The target is a fibronectin type-III domain-containing protein from the nematode group Spiruromorpha, and the sequence here may be just one domain of it. The site is a helical surface with neighboring loops, where glutamates lie among leucines and aromatic side chains.

Target sequence: MLRMVLSKTDIPFGVRINDAYLEEWTLLEFALMLGHRQCAKLLLQSGATINVELYPLERRLQQVQENVQLITEEIRFLRITNVQSEDKQIKYLERRLSQMKKMKTVLENAFVPGPPNNVEAVVSASDQLTVSWKDVHQHNVDLVVNFKVEWSLCDDFNSIEGSLLVDTVLRNYAVISELKRGLRYSVRVSAASIGGFGHPTLATPHSLLISSSL

We start from this 92-residue minibinder: STEEELDAAQALHLEELDIAEQILDGASDEVKDKVKTAREYVEGRESAAKLQELLYAVMDVKKKYPIGSAQREVLFLVMRVSTRAIKAAEAR

The two are predicted to dock like this:
Amino acid sequence: MLRMVLSKTDIPFGVRINDAYLEEWTLLEFALMLGHRQCAKLLLQSGATINVELYPLERRLQQVQENVQLITEEIRFLRITNVQSEDKQIKYLERRLSQMKKMKTVLENAFVPGPPNNVEAVVSASDQLTVSWKDVHQHNVDLVVNFKVEWSLCDDFNSIEGSLLVDTVLRNYAVISELKRGLRYSVRVSAASIGGFGHPTLATPHSLLISSSL
Amino acid sequence: STEEELDAAQALHLEELDIAEQILDGASDEVKDKVKTAREYVEGRESAAKLQELLYAVMDVKKKYPIGSAQREVLFLVMRVSTRAIKAAEAR
């Protein structure tokens, strides 16, 4: 699995992931951004995570476009010198450029997931709600990588009391804590792909009273 | 403001060069010189023309190293910082 992902990305072995990556992308990010769906799925199932809220589609596109510009400029520079020893370097850079252009196309055509199904919330303690969901709309071209749980005092979510990100695909629930007693909360869940968050599903029941409990 | 934006861009560029210097353990003096020059040019808010000259000089050094070497990876970081600094200089 890892060797197969590396062979598709041209990432050198031994590059330090946190401090030395030039593109600043993890293996999961490379697999997602190149459209290597089966590799990305295996990485996600193995516990790899990505945060598309912190590093959204727009920022990823900007970085890919910068790399396209830089590699194009370097190829032009090497061709102007027309030195035979540089033909191998030009071929390498053309492969990297092709990868970056593929990433650009994949990201530009990325689809957001459908709304999660069977979103249910329960009062699970005197100041807590537990929200769960079962699956996401099955017509995904792009893998689900995150869920976002939002809660509000308004069932139309005109204002949002808080949110949390579930950045693992291995957990289909979240616990909302420190809620104010005596207030009614609505909860919704949305799913995200590399392309961003899709439409949320309002949890059932549509509002829950955090009881002052007598 | 434009001045506050330039200061923020400069800070980000210097952080990227800090990462490049950490990778350079054991690198040749030639590669270290390009990182140092890039830092001096970013700190000095050099013109787009000087930064473009640096970009080409970095490419000329980079082509000397094997594909996949740490030196090529560091020099790609310097190219990226230089290109971002050119854009910042043109916005000034």

The binder meets the site mainly through its third and fourth helices and the loop between them. All structures and effects on binding here come from computer modelling, not from measurement.

We begin with Arg84→Leu, which is predicted to diminish binding sharply. Arg84, on the binder's fourth helix, forms a salt bridge with target Glu66, and with leucine there the model finds no convincing way to dock the binder. Leucine cannot pair with a carboxylate, so the lost charge is the likely cause.

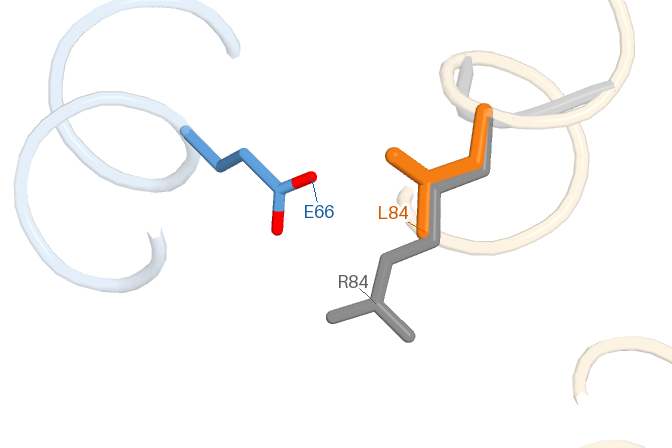
Arg84→Leu overlaid on the earlier pose near target Glu66, with the old side chain gray, the new one orange and target residues blue. Only one of the repeated predictions is pictured each time, with dashes for its possible hydrogen bonds; only those that persist from model to model count as bonds in the text.

With Asp60→Tyr + Glu73→Ile, predicted binding is greatly reduced. In the starting design, Asp60 on the third helix rests against target Phe77, and the binder's Glu73 on the fourth against target Leu22. Greasier side chains might seem to suit those partners, yet no reliable complex emerges, and we cannot tell which mutation is responsible.

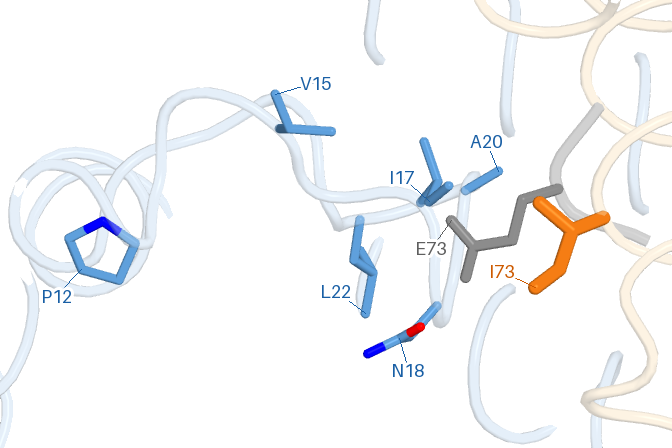
Glu73→Ile beside target Ala20, Leu22 and nearby residues.

Lys62→Met also greatly reduces predicted binding. This third-helix lysine lies along target Glu74 and forms a salt bridge with it. Methionine offers a similarly long, flexible chain without the charge, and its failure to dock convincingly suggests that the charge matters.

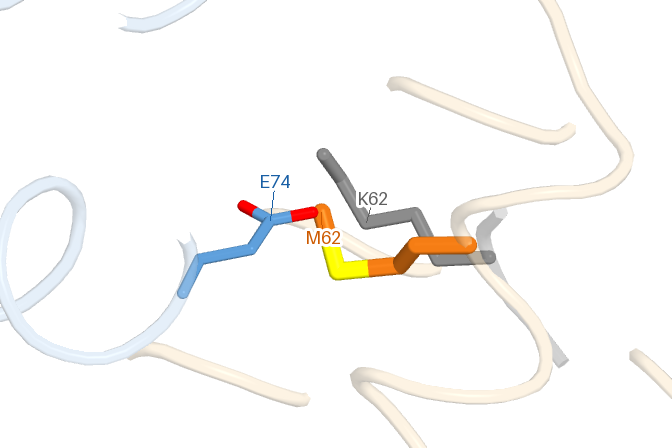
Lys62→Met overlaid on the earlier pose, with target Glu74.

Next comes Met59→Pro + Lys62→Asn + Glu73→Ala, and predicted binding falls steeply, leaving the pose uncertain. The binder's Met59 normally touches target Glu73, Glu74 and Phe77, and proline there could distort the third helix. Asparagine again removes the charge facing target Glu74, while alanine has less reach toward target Leu22. Any of these could contribute.

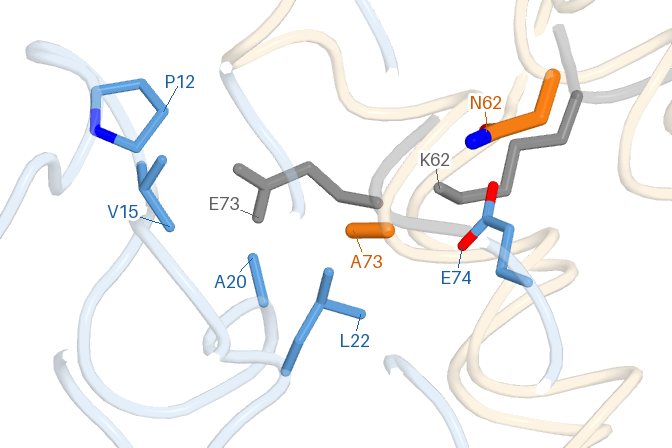
Glu73→Ala and Lys62→Asn, with target residues including Leu22 and Glu74.

For Glu16→Arg, predicted binding is improved. Glu16, on the binder's first helix, sits close to target Glu24, one negative charge against another. Arginine removes that apparent repulsion and hydrogen-bonds to the backbone of target Glu23. The pose shifts as well: binder Arg80 settles against target Glu24, Lys87 gains a salt bridge with target Glu66, and the binder's Glu73 leaves target Leu22. This is now the best design so far, and we build on it.

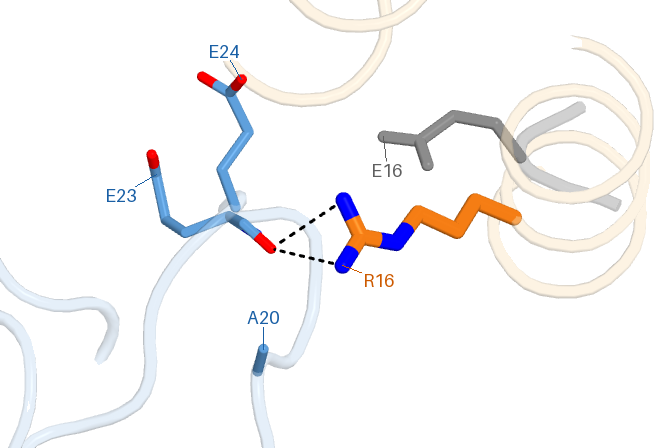
Glu16→Arg, with the old binder overlaid on the new pose, near target Ala20, Glu23 and Glu24.

Lys87→Leu is predicted to diminish binding severely. It takes away that new salt bridge between the fourth helix and target Glu66, and no dependable pose remains. As at position 84, a hydrocarbon seems a poor partner for this acidic spot.

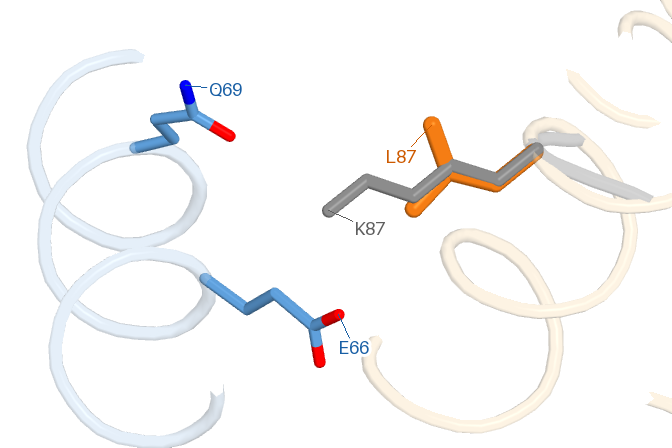
Lys87→Leu overlaid on the earlier pose, with target Glu66 and Gln69.

The mutant Tyr56→Trp + Met59→Val + Arg80→Lys has much lower predicted binding. Tyr56 and Met59 on the third helix both lean on target Phe77, while Arg80 on the fourth touches target Leu70 and pairs with target Glu24. Each mutation keeps the broad chemistry but alters size or shape. Together they leave no credible complex, perhaps because the fit is tight, though we cannot separate their effects.

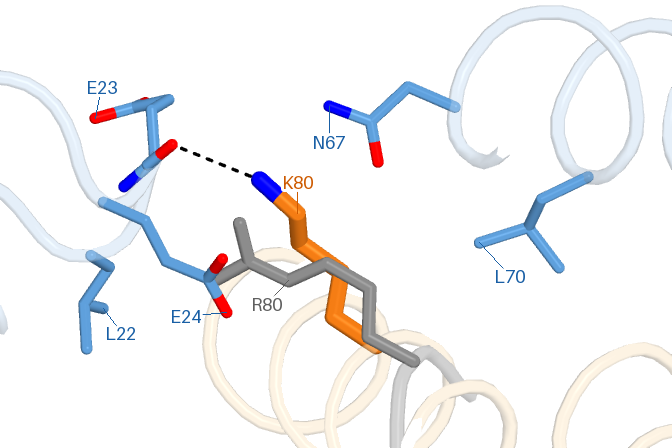
Arg80→Lys among target Leu22, Glu23, Glu24, Asn67 and Leu70.

Arg72→His is predicted to boost binding. On the binder's fourth helix, histidine keeps the hydrogen bond that arginine makes to target Gln89 and adds packing against target Tyr92. A compact ring plausibly suits that aromatic neighbor. Nearby, binder Tyr65 replaces Lys63 in a backbone hydrogen bond to target Gln89, although binder Lys62 loses its packing on target Glu74 and binder Glu73 loses a salt bridge to target Arg96. We carry His72 forward.

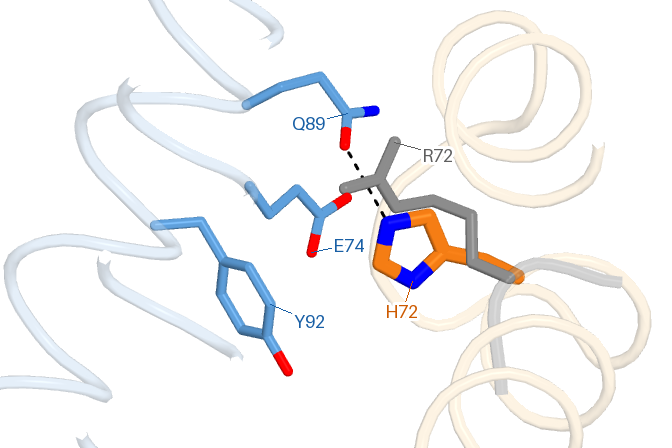
Arg72→His with target Glu74, Gln89 and Tyr92.

With Thr83→Leu, predicted binding is essentially unchanged. This fourth-helix threonine only grazes target Leu70, whereas leucine rests against both Leu70 and Glu66, and binder Lys87 picks up a hydrogen bond to target Gln69. The extra contact brings no clear benefit, so the best design so far keeps its threonine.

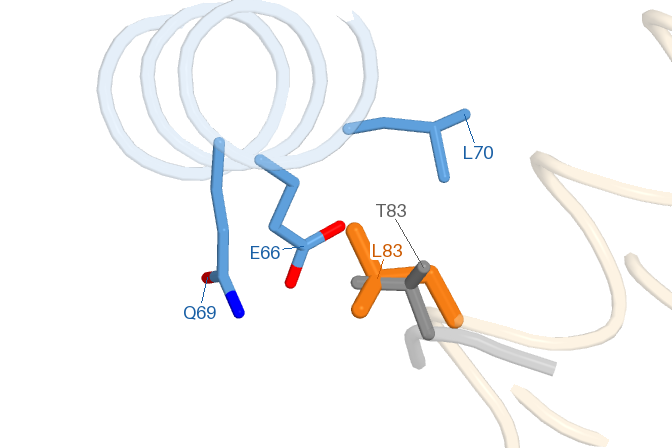
Thr83→Leu with target Glu66, Gln69 and Leu70.

Now take Ile67→Pro + Thr83→Leu, for which predicted binding is improved. In the binder's loop, proline touches the same target residues as isoleucine: Lys88, Gln89 and Tyr92. Leu83 lies against target Glu66, Gln69 and Leu70. Elsewhere, binder Lys62 and Lys63 recover their lost contacts and the binder's Glu73 hydrogen-bonds to target Tyr92, while binder Gln52 and Tyr56 let go of the target's Glu73.

Since Leu83 alone makes little difference, the gain points to the proline, by itself or in concert with the leucine. It may stiffen the loop in a useful shape. Both mutations stay.

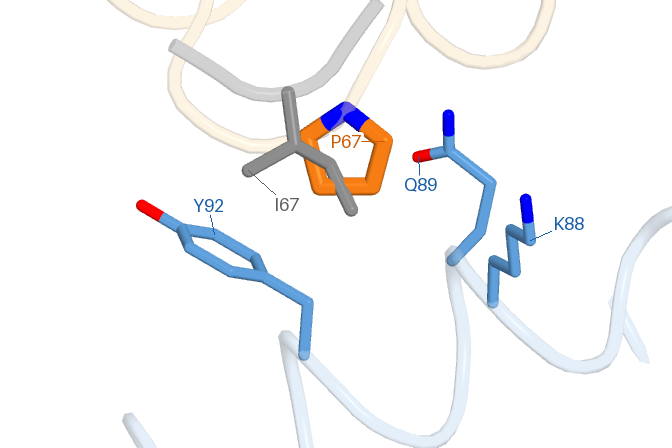
Ile67→Pro with target Lys88, Gln89 and Tyr92.

Ser82→Ala leaves predicted binding about the same. Alanine generally favors a helix, but neither residue makes lasting contact with the target from this fourth-helix position. We keep the serine.

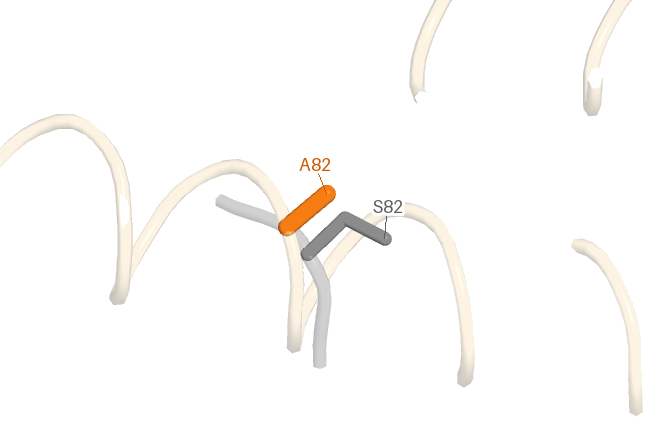
Ser82→Ala, with no target residue close enough to be drawn.

Leu55→Met + Met79→His is predicted to diminish binding heavily, and the model cannot place the mutant with confidence. Leu55 on the third helix and Met79 on the fourth both pack against target Leu70, with Met79 also reaching target Glu74. A polar histidine may fit badly in this greasy contact, but the mutation at 55 could share the blame.

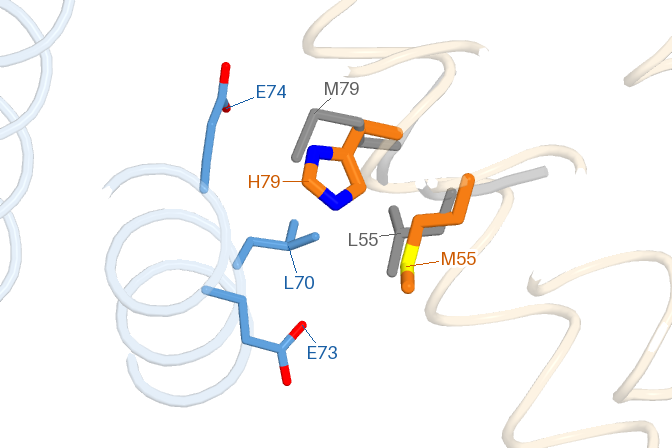
Met79→His and Leu55→Met with target Leu70, Glu73 and Glu74.

For Phe76→Tyr + Arg80→Asp, predicted binding is again greatly reduced, with no trustworthy pose. Phe76, on the fourth helix, nestles among target Asn67, Leu70, Ile71 and Arg96. Arg80 pairs with target Glu24 and hydrogen-bonds to the backbone of target Leu22. Aspartate would turn that attraction to Glu24 into repulsion, while tyrosine brings a hydroxyl into a partly hydrophobic pocket. Both are plausible liabilities.

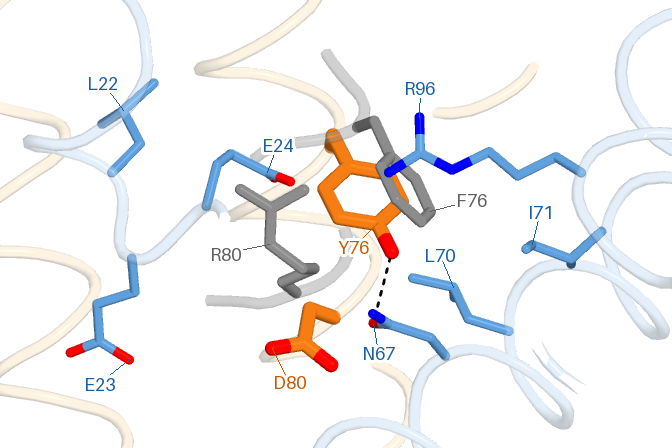
Arg80→Asp and Phe76→Tyr, with target residues including Glu24, Asn67, Leu70, Ile71 and Arg96.

Gln71→Ser has no appreciable effect on predicted binding. Neither side chain engages the target steadily from this spot on the fourth helix. Binder Tyr56 regains its contacts with the target's Glu73, to no evident advantage, and we keep the glutamine.

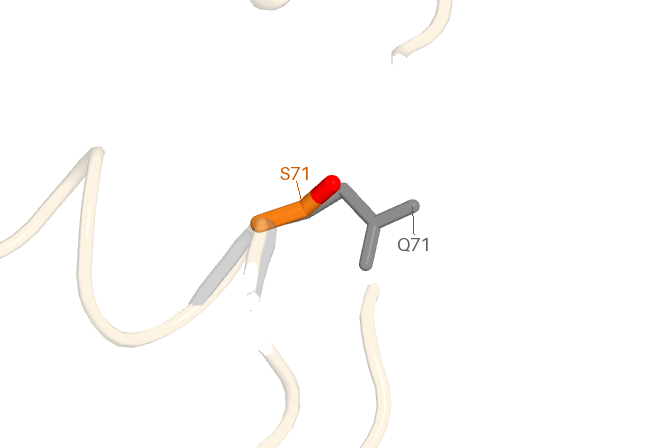
Gln71→Ser, with no target residue within drawing range.

With Ile23→Val + Phe76→Tyr, predicted binding is reduced. On the binder's first helix, the shorter valine loses isoleucine's contact with target Leu22. Tyr76 hydrogen-bonds to target Asn67 but gives up the phenylalanine's packing, including that on target Leu70 and Ile71. Binder Lys62 and Lys87 lose packing too. One hydrogen bond seems poor compensation, although neither mutation is tested alone.

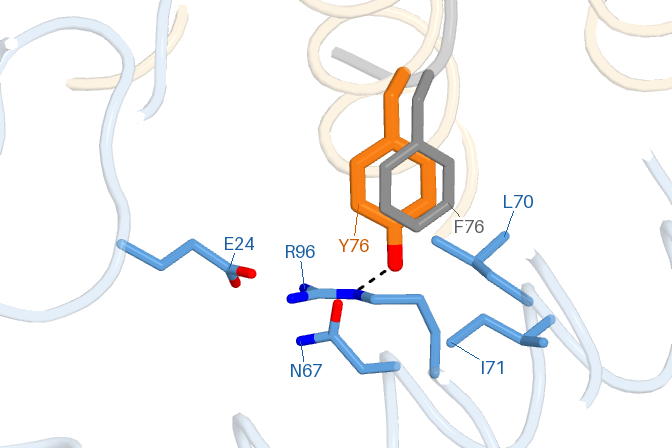
Phe76→Tyr with target Glu24, Asn67, Leu70, Ile71 and Arg96.

The combination Gln22→Tyr + Ile23→Glu + Glu73→Lys is predicted to boost binding. On the binder's first helix, position 22 has no steady target contact before or after, and the new glutamate at 23 still touches target Leu22.

The clearest change is at binder position 73. Its glutamate bonds with target Tyr92 and Arg96 but sits near the like charge of target Glu23. Lysine trades those bonds for a salt bridge with that glutamate and packing on target Leu22. Binder Arg16 also gains a hydrogen bond to the backbone of target Glu24, while binder Arg80 loses its bond to target Leu22 but moves away from the like-charged target Arg96. The charge reversal at 73 is an appealing explanation, but the three mutations arrive together, and we keep them all.

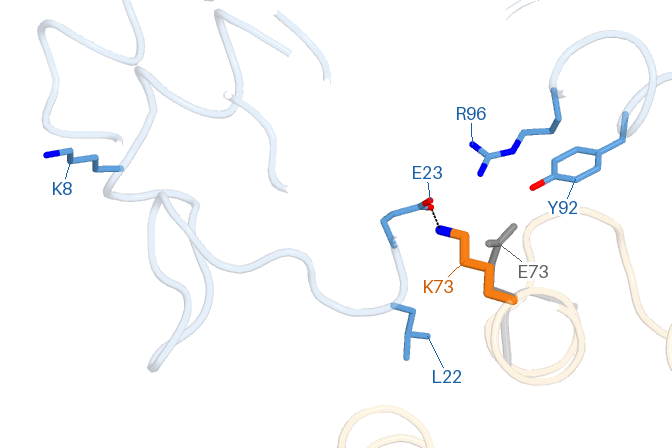
Glu73→Lys with target Lys8, Leu22, Glu23, Tyr92 and Arg96.

Arg16→Phe is predicted to diminish binding markedly. The binder's arginine hydrogen-bonds to the backbone of target Glu23 and Glu24, which a phenyl ring cannot do, and phenylalanine finds no stable contact. The pose shifts, bringing new contacts with the target's acidic loop but costing binder Leu55, Lys62 and Lys63 their packing on target Leu70, Glu74 and Leu78. Arginine appears to help hold the whole binder in register.

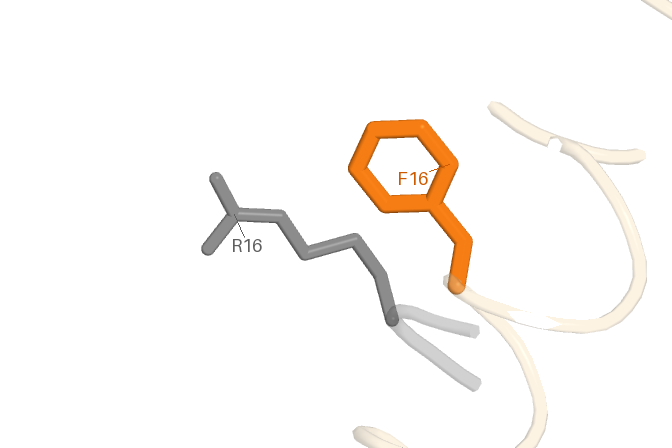
Arg16→Phe, with the old binder overlaid on the new pose and no target residue close enough to be drawn.

The best design overall therefore carries Glu16→Arg + Gln22→Tyr + Ile23→Glu + Ile67→Pro + Arg72→His + Glu73→Lys + Thr83→Leu. Its predicted binding is greatly improved over the start, and its interface is modelled with confidence.

Final sequence: STEEELDAAQALHLERLDIAEYELDGASDEVKDKVKTAREYVEGRESAAKLQELLYAVMDVKKKYPPGSAQHKVLFLVMRVSLRAIKAAEAR

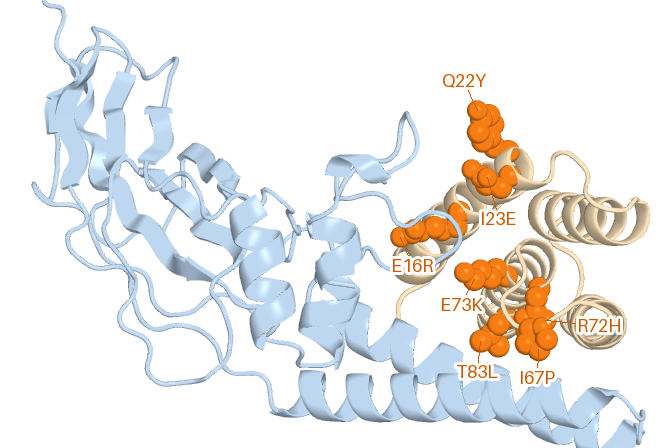
The whole final complex, with the target pale blue, the binder pale orange and side chains that differ from the start as orange spheres.

So what does this target want? The predictions favor positive side chains facing its glutamates: binder Arg16, Lys73 and Arg80 at the Glu23 and Glu24 loop, Lys62 at Glu74, and Arg84 and Lys87 at Glu66. They favor keeping the hydrophobic center, with binder Leu55, Phe76 and Met79 around target Leu70, and Tyr56 and Met59 on target Phe77, though that evidence comes from combined mutations. Near target Gln89 and Tyr92, they favor compact rings: His72, and Pro67 as tested alongside Leu83.

The things to avoid, by these predictions, are acids facing the acidic loop, hydrophobic replacements for the basic residues at 16, 62, 84 and 87, and probably added polarity at 76 or 79. The mutations tried at 71 and 82, which make no steady contact with the target, offer little either way.